This nanobody had to settle on a surface crowded with positive charge. Several arginines stand close together there, a few acidic residues sit among them, and between the charges lie small nonpolar and aromatic patches. A good binder therefore has to supply negative charge where the arginines can use it, keep its own positive charge away from them unless it has another partner, and still bury some nonpolar surface. The target was the pyridoxamine 5'-phosphate oxidase N-terminal domain-containing protein from Bacteria. Every structure and every binding effect described here was computed, not measured.

Target sequence: MIRLTEEMRDAINPALARGMPCLLVTAWQDGWPAAGFRGSMMVYDDQHLAYWERTRGREMASLRENPRVLVIFRDPVKRMGWKFYGVATIYEEGPIREQVMARTVPEELERDPERRGVAVLIRVDRITTLGGRVLQERGPGE

Starting nanobody: QVQLVESGGGLVQAEGSLRLSCLVSGDTFRIYYMGWYRQAPGKQREFVARINDEGGTDYADSVRGRFTISKDNSKKTLYLQMGSLQPEDTAVYYCRLLPYRDYWGQGTQVTVSS

The predicted pose of the binder on its target:
Amino acid sequence: MIRLTEEMRDAINPALARGMPCLLVTAWQDGWPAAGFRGSMMVYDDQHLAYWERTRGREMASLRENPRVLVIFRDPVKRMGWKFYGVATIYEEGPIREQVMARTVPEELERDPERRGVAVLIRVDRITTLGGRVLQERGPGE
Amino acid sequence: QVQLVESGGGLVQAEGSLRLSCLVSGDTFRIYYMGWYRQAPGKQREFVARINDEGGTDYADSVRGRFTISKDNSKKTLYLQMGSLQPEDTAVYYCRLLPYRDYWGQGTQVTVSS
């Protein structure tokens, strides 16, 4: 059962302003990992993370080939954090794109003044501690 | 164990239509991400279309507007309705099921004659 908590939302959604942006990890078609910070990462609802992807190039192609992602949040001051394993869907248009764009922190949205980006919605399938202990996991039929 | 079996490929003239099917046997069909990918001879496999468990879809630019992905949970079947087919669509088409394991079908050949 997956249910993103208010604690997770309160930690992640303001994380960029606190200097603690989430790390997004993806995989190339050949299996090489790629990683980058996503200051726009948010808890979107109790099943999904989301972020604004400003690049319409290699990141979109990578997610289409391998939609599995890992998102890491760490707050070393409060000694809290999680790893979120999920599967990404790209939204180039429609109400989900508009909602993610509207909820994207201004610092990130201002880097896309023409709003050419896309929304990436991540359905979360497993949540662990930073050390890997499973906290939540979606069952086969869920 | 989960198995994916594609069907519906074949030879069709340009501007024609085909519907591909992917039957999922084994575990539940409803959970996750299902998609179609294709590989032409001498090319890398490429993304075609995807549907998630909430019905959200994504398409490659080359097929947007011509292809429609759908699923029927009661029949445990993923579909790809392909319209306005062109010779460039000639490829082996594979269905894919996520998330726990990365399941792939064996593929079905689509050949579009000019």

Residues are numbered sequentially along each chain, not by an antibody scheme. The target's arginines here were R64, R68, R123 and R126, with E65, E92 and D125 nearby and V87, I90 and Y91 among the less charged neighbors. In the starting model, the binder's D53 paired with target R123 and its D58 with target R64. In CDR3, the binder's R96 side chain hydrogen-bonded to the backbone of target E65, L98 packed against P67 and V87, and Y100 rested on P140.

The first design carried the mutation R101P, near the end of CDR3. The binder's R101 made only glancing contact with target R68. With R101P, binding was predicted to come out weaker than for the starting design, which stayed the best design so far. P101 had no confidently placed contacts. So slight a lost contact hardly explains the result; proline's rigidity may have disturbed the loop.

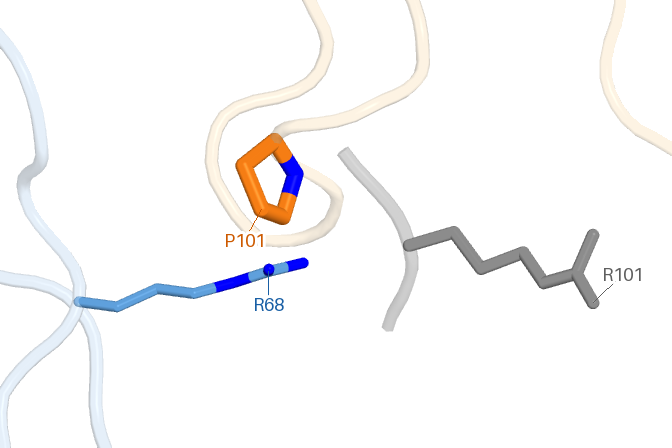
The binder's R101P mutation, modelled onto the earlier design's pose, with the old side chain in gray, the new one in orange and target R68 in blue. Each close-up shows one of several predicted models, with close polar atoms joined by dashes; the text goes by what most predictions agree on, which may be fewer bonds.

The next design combined R50I in CDR2 with R96S in CDR3. R50 had no steady contact with the target, while the R96 side chain hydrogen-bonded to the backbone of E65. So here's the deal with the R50I and R96S variant: it was predicted to bind the target worse, and it was set aside. Neither new residue could be placed with confidence. Serine is much shorter than arginine, so the lost reach toward E65 may have contributed, but the two mutations were not separated.

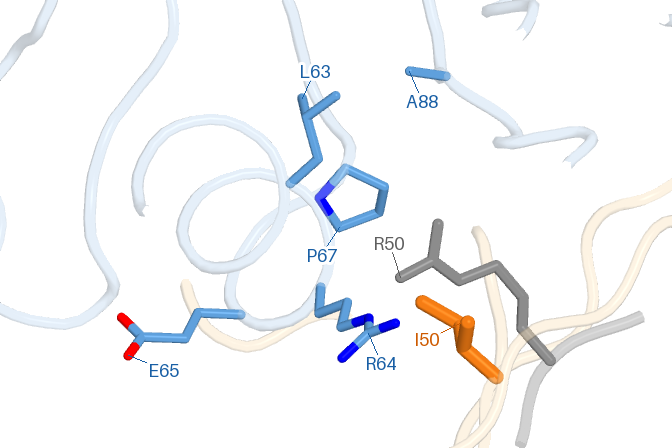
The binder's R50I mutation, shown with target residues L63, R64, E65, P67 and A88.

Then came Y33P in CDR1 together with P99G in CDR3. Y33 packed on target V87 and T89, and P99 packed on D125. Regarding the target, the Y33P and P99G variant was predicted to be a better binder than the starting design, and it became the best design so far. P33 kept the contact with V87, and the backbone of G99 now hydrogen-bonded to R68. Elsewhere, the binder's D102 formed a salt bridge with R68, E54 packed on H48 and Y100 packed on E137. The new pairing of opposite charges at R68 probably helped, though the credit cannot be divided between the mutations.

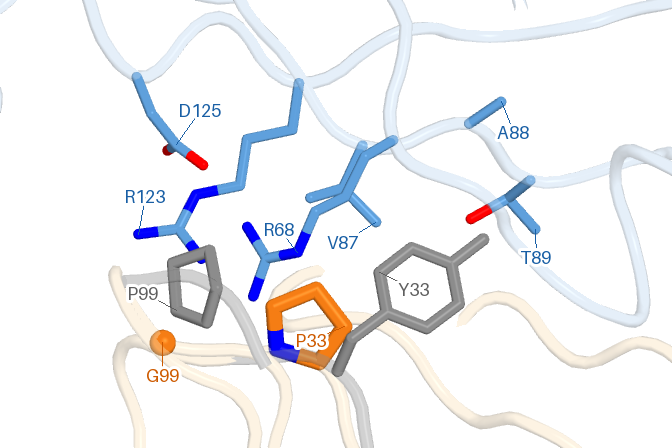
The binder's Y33P and P99G mutations, with target residues R68, V87, A88, T89, R123 and D125.

M34L was tested alone. M34 sits in CDR1 but had no steady contact with the target. With M34L, binding was predicted to come out far weaker than for the best design so far, which was kept. L34 had no confident placement against the target either. Contacts do not explain so large a drop; an effect inside the nanobody is possible, but nothing here shows it.

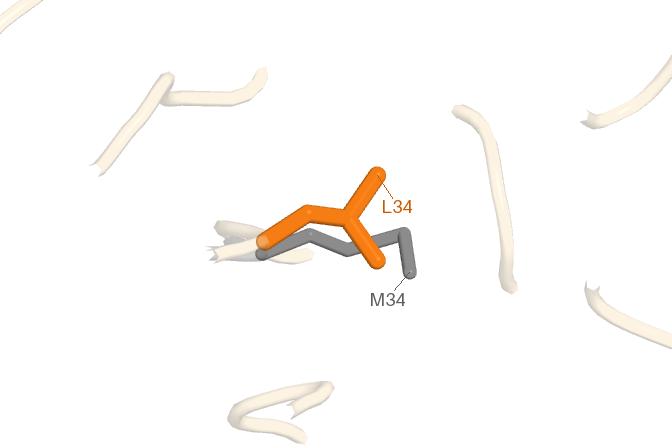
The binder's M34L mutation, with no target residue close enough to be drawn.

The following design changed Y100 in CDR3 to phenylalanine, which removes one hydroxyl group. Y100 packed on target E137, and its side chain hydrogen-bonded to the backbone of R138. So here's the deal with the Y100F variant: it was predicted to bind the target better, and it became the best design so far. F100 itself only grazed R68, while the binder's D53 exchanged its salt bridge with R123 for a hydrogen bond to H48. These contacts do not readily account for the gain, but they suggest that the hydroxyl was dispensable.

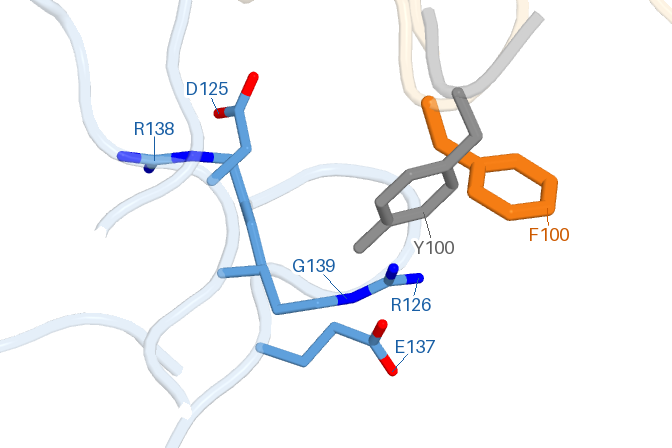
The binder's Y100F mutation, with target residues D125, R126, E137, R138 and G139.

Three mutations came next: I31L and P33K in CDR1, and R96H in CDR3. The backbone of I31 hydrogen-bonded to target R123, and its side chain packed on G141 and E142. P33 packed on V87 and R123, and R96 held the backbone of E65. Regarding the target, the I31L, P33K and R96H variant was predicted to be a much worse binder than the best design so far, which stood. None of the three new residues had a confident placement. K33 would have brought positive charge toward R123, a plausible source of repulsion, but the mutations were made together.

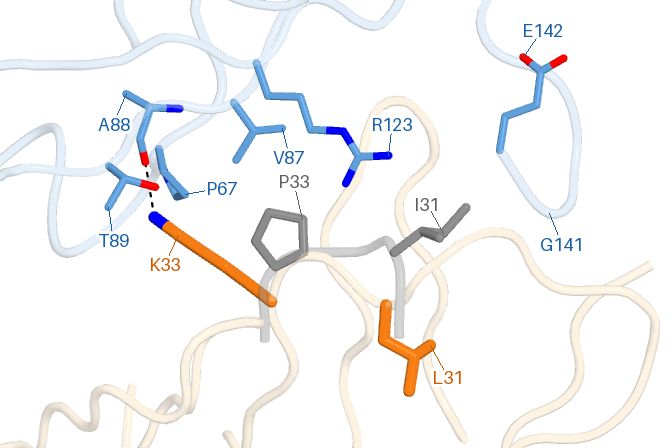
The binder's I31L and P33K mutations, with target residues P67, V87, A88, T89, R123, G141 and E142.

Another triple followed: R50Y in CDR2, with R96M and L98I in CDR3. By now the R50 side chain hydrogen-bonded to the backbone of R64 and packed on P67. R96 again held the backbone of E65, and L98 packed on P67 and V87. With R50Y, R96M and L98I, binding was predicted to come out far weaker than for the best design so far, and the mutations were dropped. Y50 found new partners, hydrogen-bonding to the backbone of A88 and packing on T89, and I98 kept both of its predecessor's contacts. M96 had no steady contact. Methionine's side chain cannot replace arginine's hydrogen bond, which may be part of the loss.

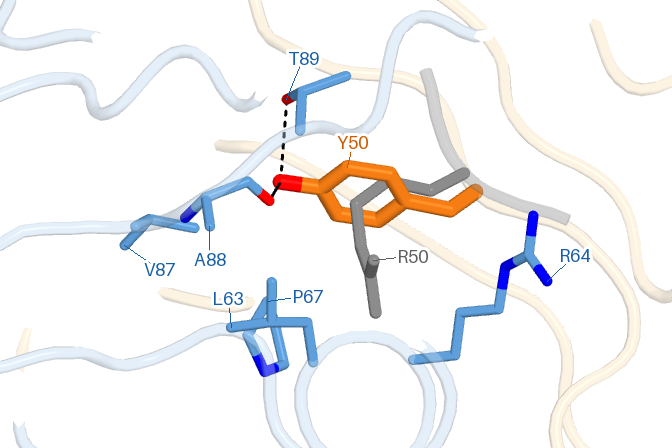
The binder's R50Y mutation, with target residues L63, R64, P67, V87, A88 and T89.

CDR2 then took R50S, N52Y and G56D at once. R50 made the contacts just described, N52 hydrogen-bonded to T89 and Y91 while packing on T89, and G56 lightly touched Y91. So here's the deal with the R50S, N52Y and G56D variant: it was predicted to bind the target far worse, so the best design so far was unchanged. No new residue was confidently placed. Serine is too short to match arginine's reach, and tyrosine is much bulkier than asparagine; either could have hurt.

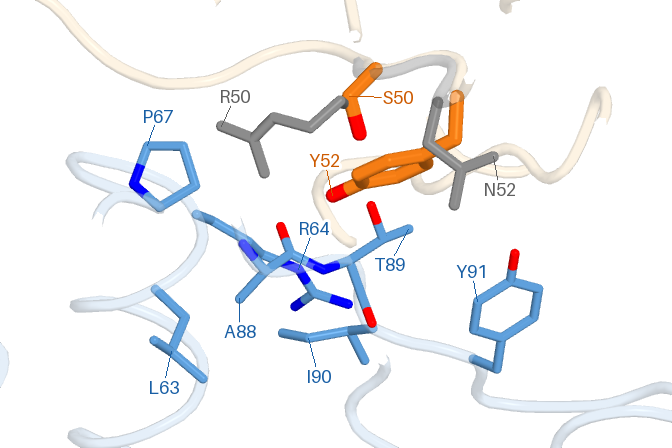
The binder's R50S and N52Y mutations, modelled onto the earlier design's pose, with target residues L63, R64, P67, A88, T89, I90 and Y91.

E54L was a single mutation in CDR2. The binder's E54 packed on target H48. Regarding the target, the E54L variant was predicted to be a better binder than the best design so far, and it took over that place. L54 still packed on H48, and the R50 side chain gained a hydrogen bond to the backbone of L63. A likely reason is that nonpolar leucine is easier to bury than charged glutamate.

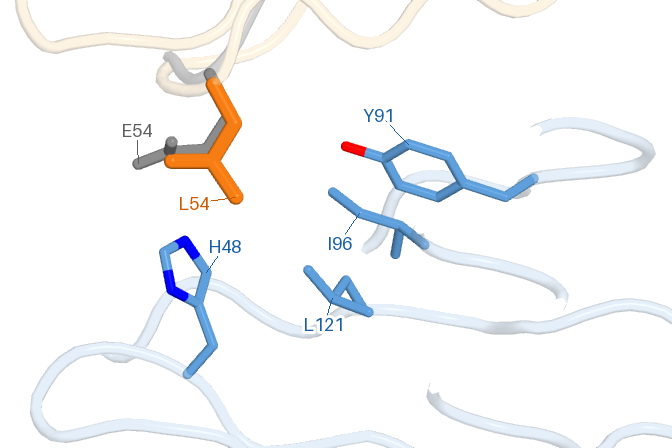
The binder's E54L mutation, with target residues H48, Y91, I96 and L121.

Two CDR3 mutations, G99A and D102Y, were made together. The backbone of G99 hydrogen-bonded to R68, and D102 formed a salt bridge with that same arginine. With G99A and D102Y, binding was predicted to come out far weaker than for the best design so far, which was retained. A99 only brushed R68 and D125. Y102 packed on R68 and hydrogen-bonded to N66, but tyrosine lacks the negative charge for the salt bridge, probably a real cost. The R96 hydrogen bond to E65 vanished too, so the blame remains shared.

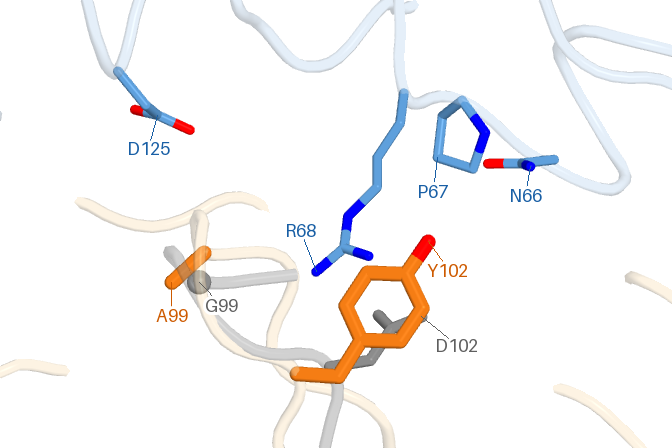
The binder's G99A and D102Y mutations, with target residues N66, P67, R68 and D125.

The next design paired I31L in CDR1 with F100W in CDR3. I31 contacted R123, G141 and E142 as before, and F100 now packed on R126. So here's the deal with the I31L and F100W variant: it was predicted to bind the target about the same, and it was not carried forward. L31 preserved all of I31's contacts. W100 kept R126 and added Y85, as its larger aromatic surface might allow, but with no clear overall benefit.

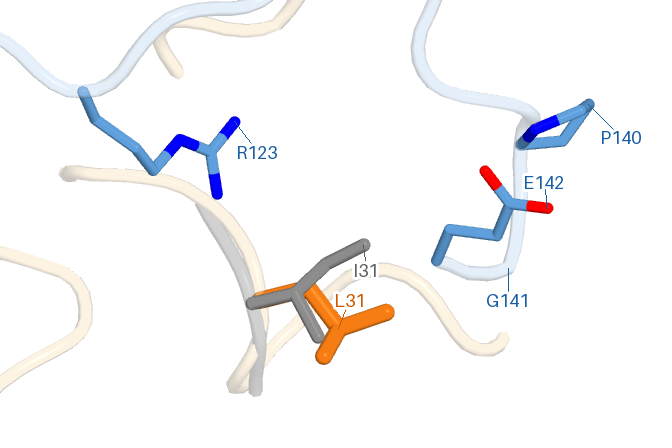
The binder's I31L mutation, with target residues R123, P140, G141 and E142.

F100W returned, this time alongside Y32D and P33N in CDR1. Y32 packed on R123, P33 on V87 and R123, and F100 on R126. Regarding the target, the Y32D, P33N and F100W variant was predicted to be a better binder than the best design so far, and it replaced it. D32 formed a salt bridge with R123, and N33 kept V87. W100 packed on Y85 and R126, while its backbone hydrogen-bonded to R68 and D125. I31 lost its contacts. The new opposite-charge pair at R123 is a reasonable explanation, but the three mutations were never separated.

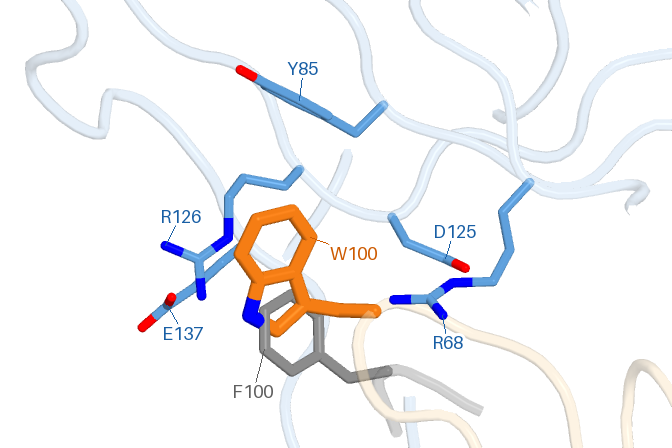
The binder's F100W mutation, with target residues R68, Y85, D125, R126 and E137.

T57V and D58L in CDR2 were then joined by D102E in CDR3. T57 barely met I90. D58 formed a salt bridge with R64 despite lying near the like-charged E92, and D102 paired with R68. With T57V, D58L and D102E, binding was predicted to come out far weaker than for the best design so far, which held its place. E102 kept the salt bridge to R68, whereas L58 could only pack on R64. Losing the charge pair at R64 is therefore a likely contributor, though not an isolated one.

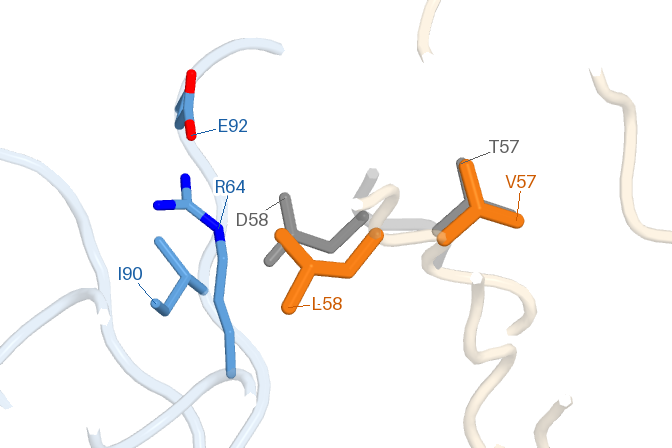
The binder's T57V and D58L mutations, with target residues R64, I90 and E92.

L54I swapped one nonpolar side chain in CDR2 for another of the same size. L54 packed on H48. So here's the deal with the L54I variant: it was predicted to bind the target about the same, and L54 was kept. I54 touched H48, Y91, I96 and L121 lightly. The similar size and polarity of the two residues fit the small effect.

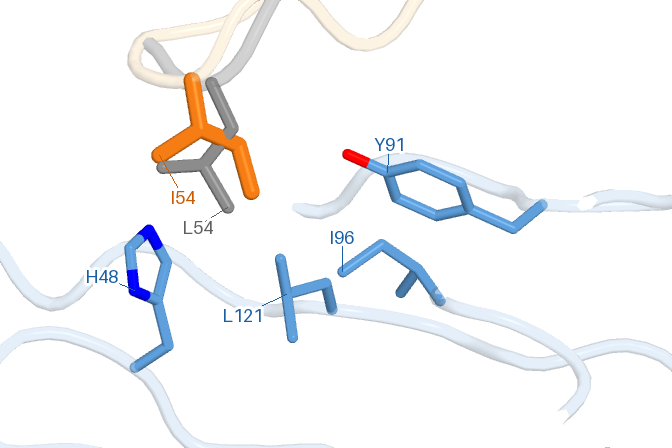
The binder's L54I mutation, with target residues H48, Y91, I96 and L121.

D32A in CDR1 was combined with R96F in CDR3. D32 formed the salt bridge with R123, and the R96 side chain hydrogen-bonded to the backbone of E65. Regarding the target, the D32A and R96F variant was predicted to be a far worse binder than the best design so far, which remained in place. A32 hardly touched R123, and F96 had no steady contact. D53 did form a salt bridge with R123, but this evidently did not compensate. Both replacements removed polar interactions, so their separate costs are unknown.

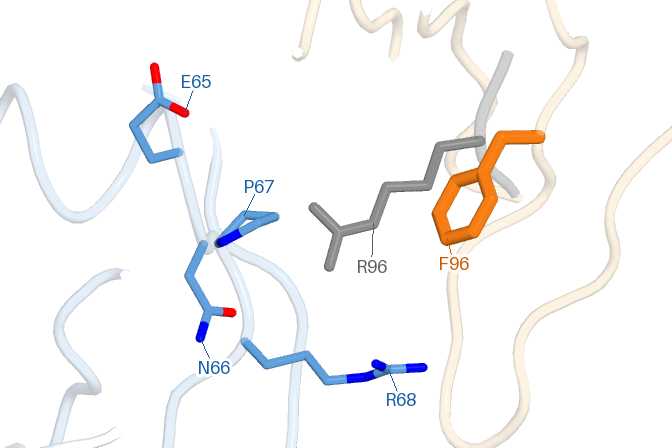
The binder's R96F mutation, with target residues E65, N66, P67 and R68.

N52D, in CDR2, exchanged a neutral side chain for a charged one of similar size. N52 hydrogen-bonded to T89 and Y91 and packed on T89. With N52D, binding was predicted to come out about equal to the best design so far, and N52 was kept. D52 made the same contacts. L54 gained packing on I96, while L98 lost its packing on R68 and G99 its backbone hydrogen bond there. The preserved contacts at position 52 fit the unchanged prediction.

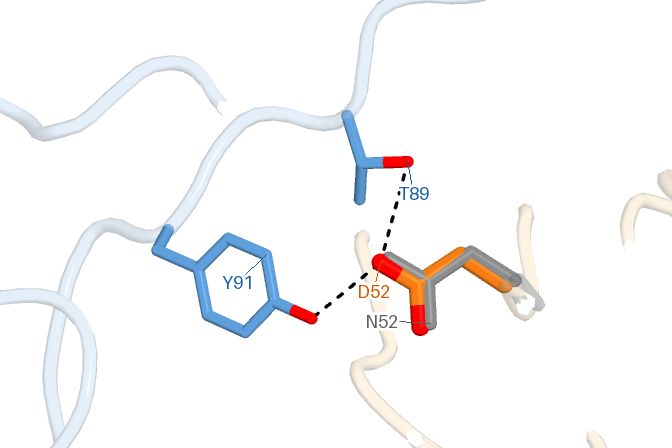
The binder's N52D mutation, with target residues T89 and Y91.

The overall best was thus the design that introduced Y32D, P33N and F100W. Relative to the start, it carried Y32D, Y33N, E54L, P99G and Y100W, and it was predicted to bind far more strongly.

Final nanobody: QVQLVESGGGLVQAEGSLRLSCLVSGDTFRIDNMGWYRQAPGKQREFVARINDLGGTDYADSVRGRFTISKDNSKKTLYLQMGSLQPEDTAVYYCRLLGWRDYWGQGTQVTVSS

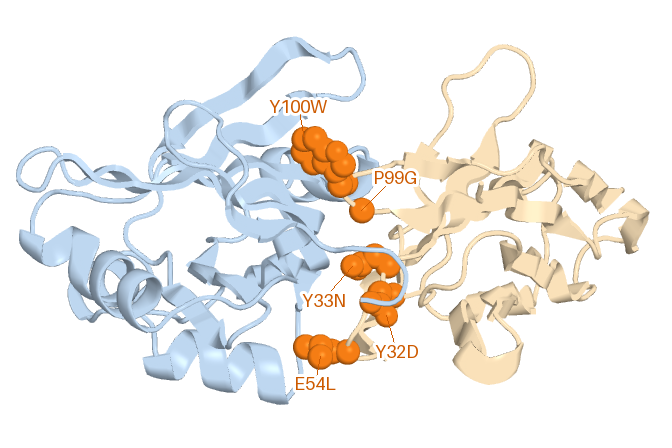
The whole final complex, with the target in pale blue, the binder in pale orange and the side chains that differ from the start as orange spheres.

What the predictions favor is a binder that answers this target's arginines with well-placed acids: D32 toward R123, D58 toward R64 and D102 toward R68. Variants losing any of these charges fared far worse, but always with other mutations present. Glutamate at 102 kept its salt bridge, yet was tried only within a losing set.

The binder's own arginines also appear useful when they have partners other than the target's arginines. R96 reached the backbone of E65, and R50 that of A88 as well as T89. Every replacement tried at either position came out worse, though never alone. Lysine at 33 is best avoided near R123, with the same caution.

Position 54 favors a nonpolar side chain: leucine beat glutamate on its own, and isoleucine matched leucine. Position 100 favors an aromatic one without tyrosine's hydroxyl; phenylalanine alone improved on tyrosine, while tryptophan's separate value is unsettled. Position 52 accepts asparagine or aspartate, which keep the contacts with T89 and Y91. Glycine at 99 accompanied a gain, and alanine there a large loss, both in combination. Finally, M34 and R101 are best left alone: M34L and R101P each weakened predicted binding by themselves, although neither original residue had much contact with the target.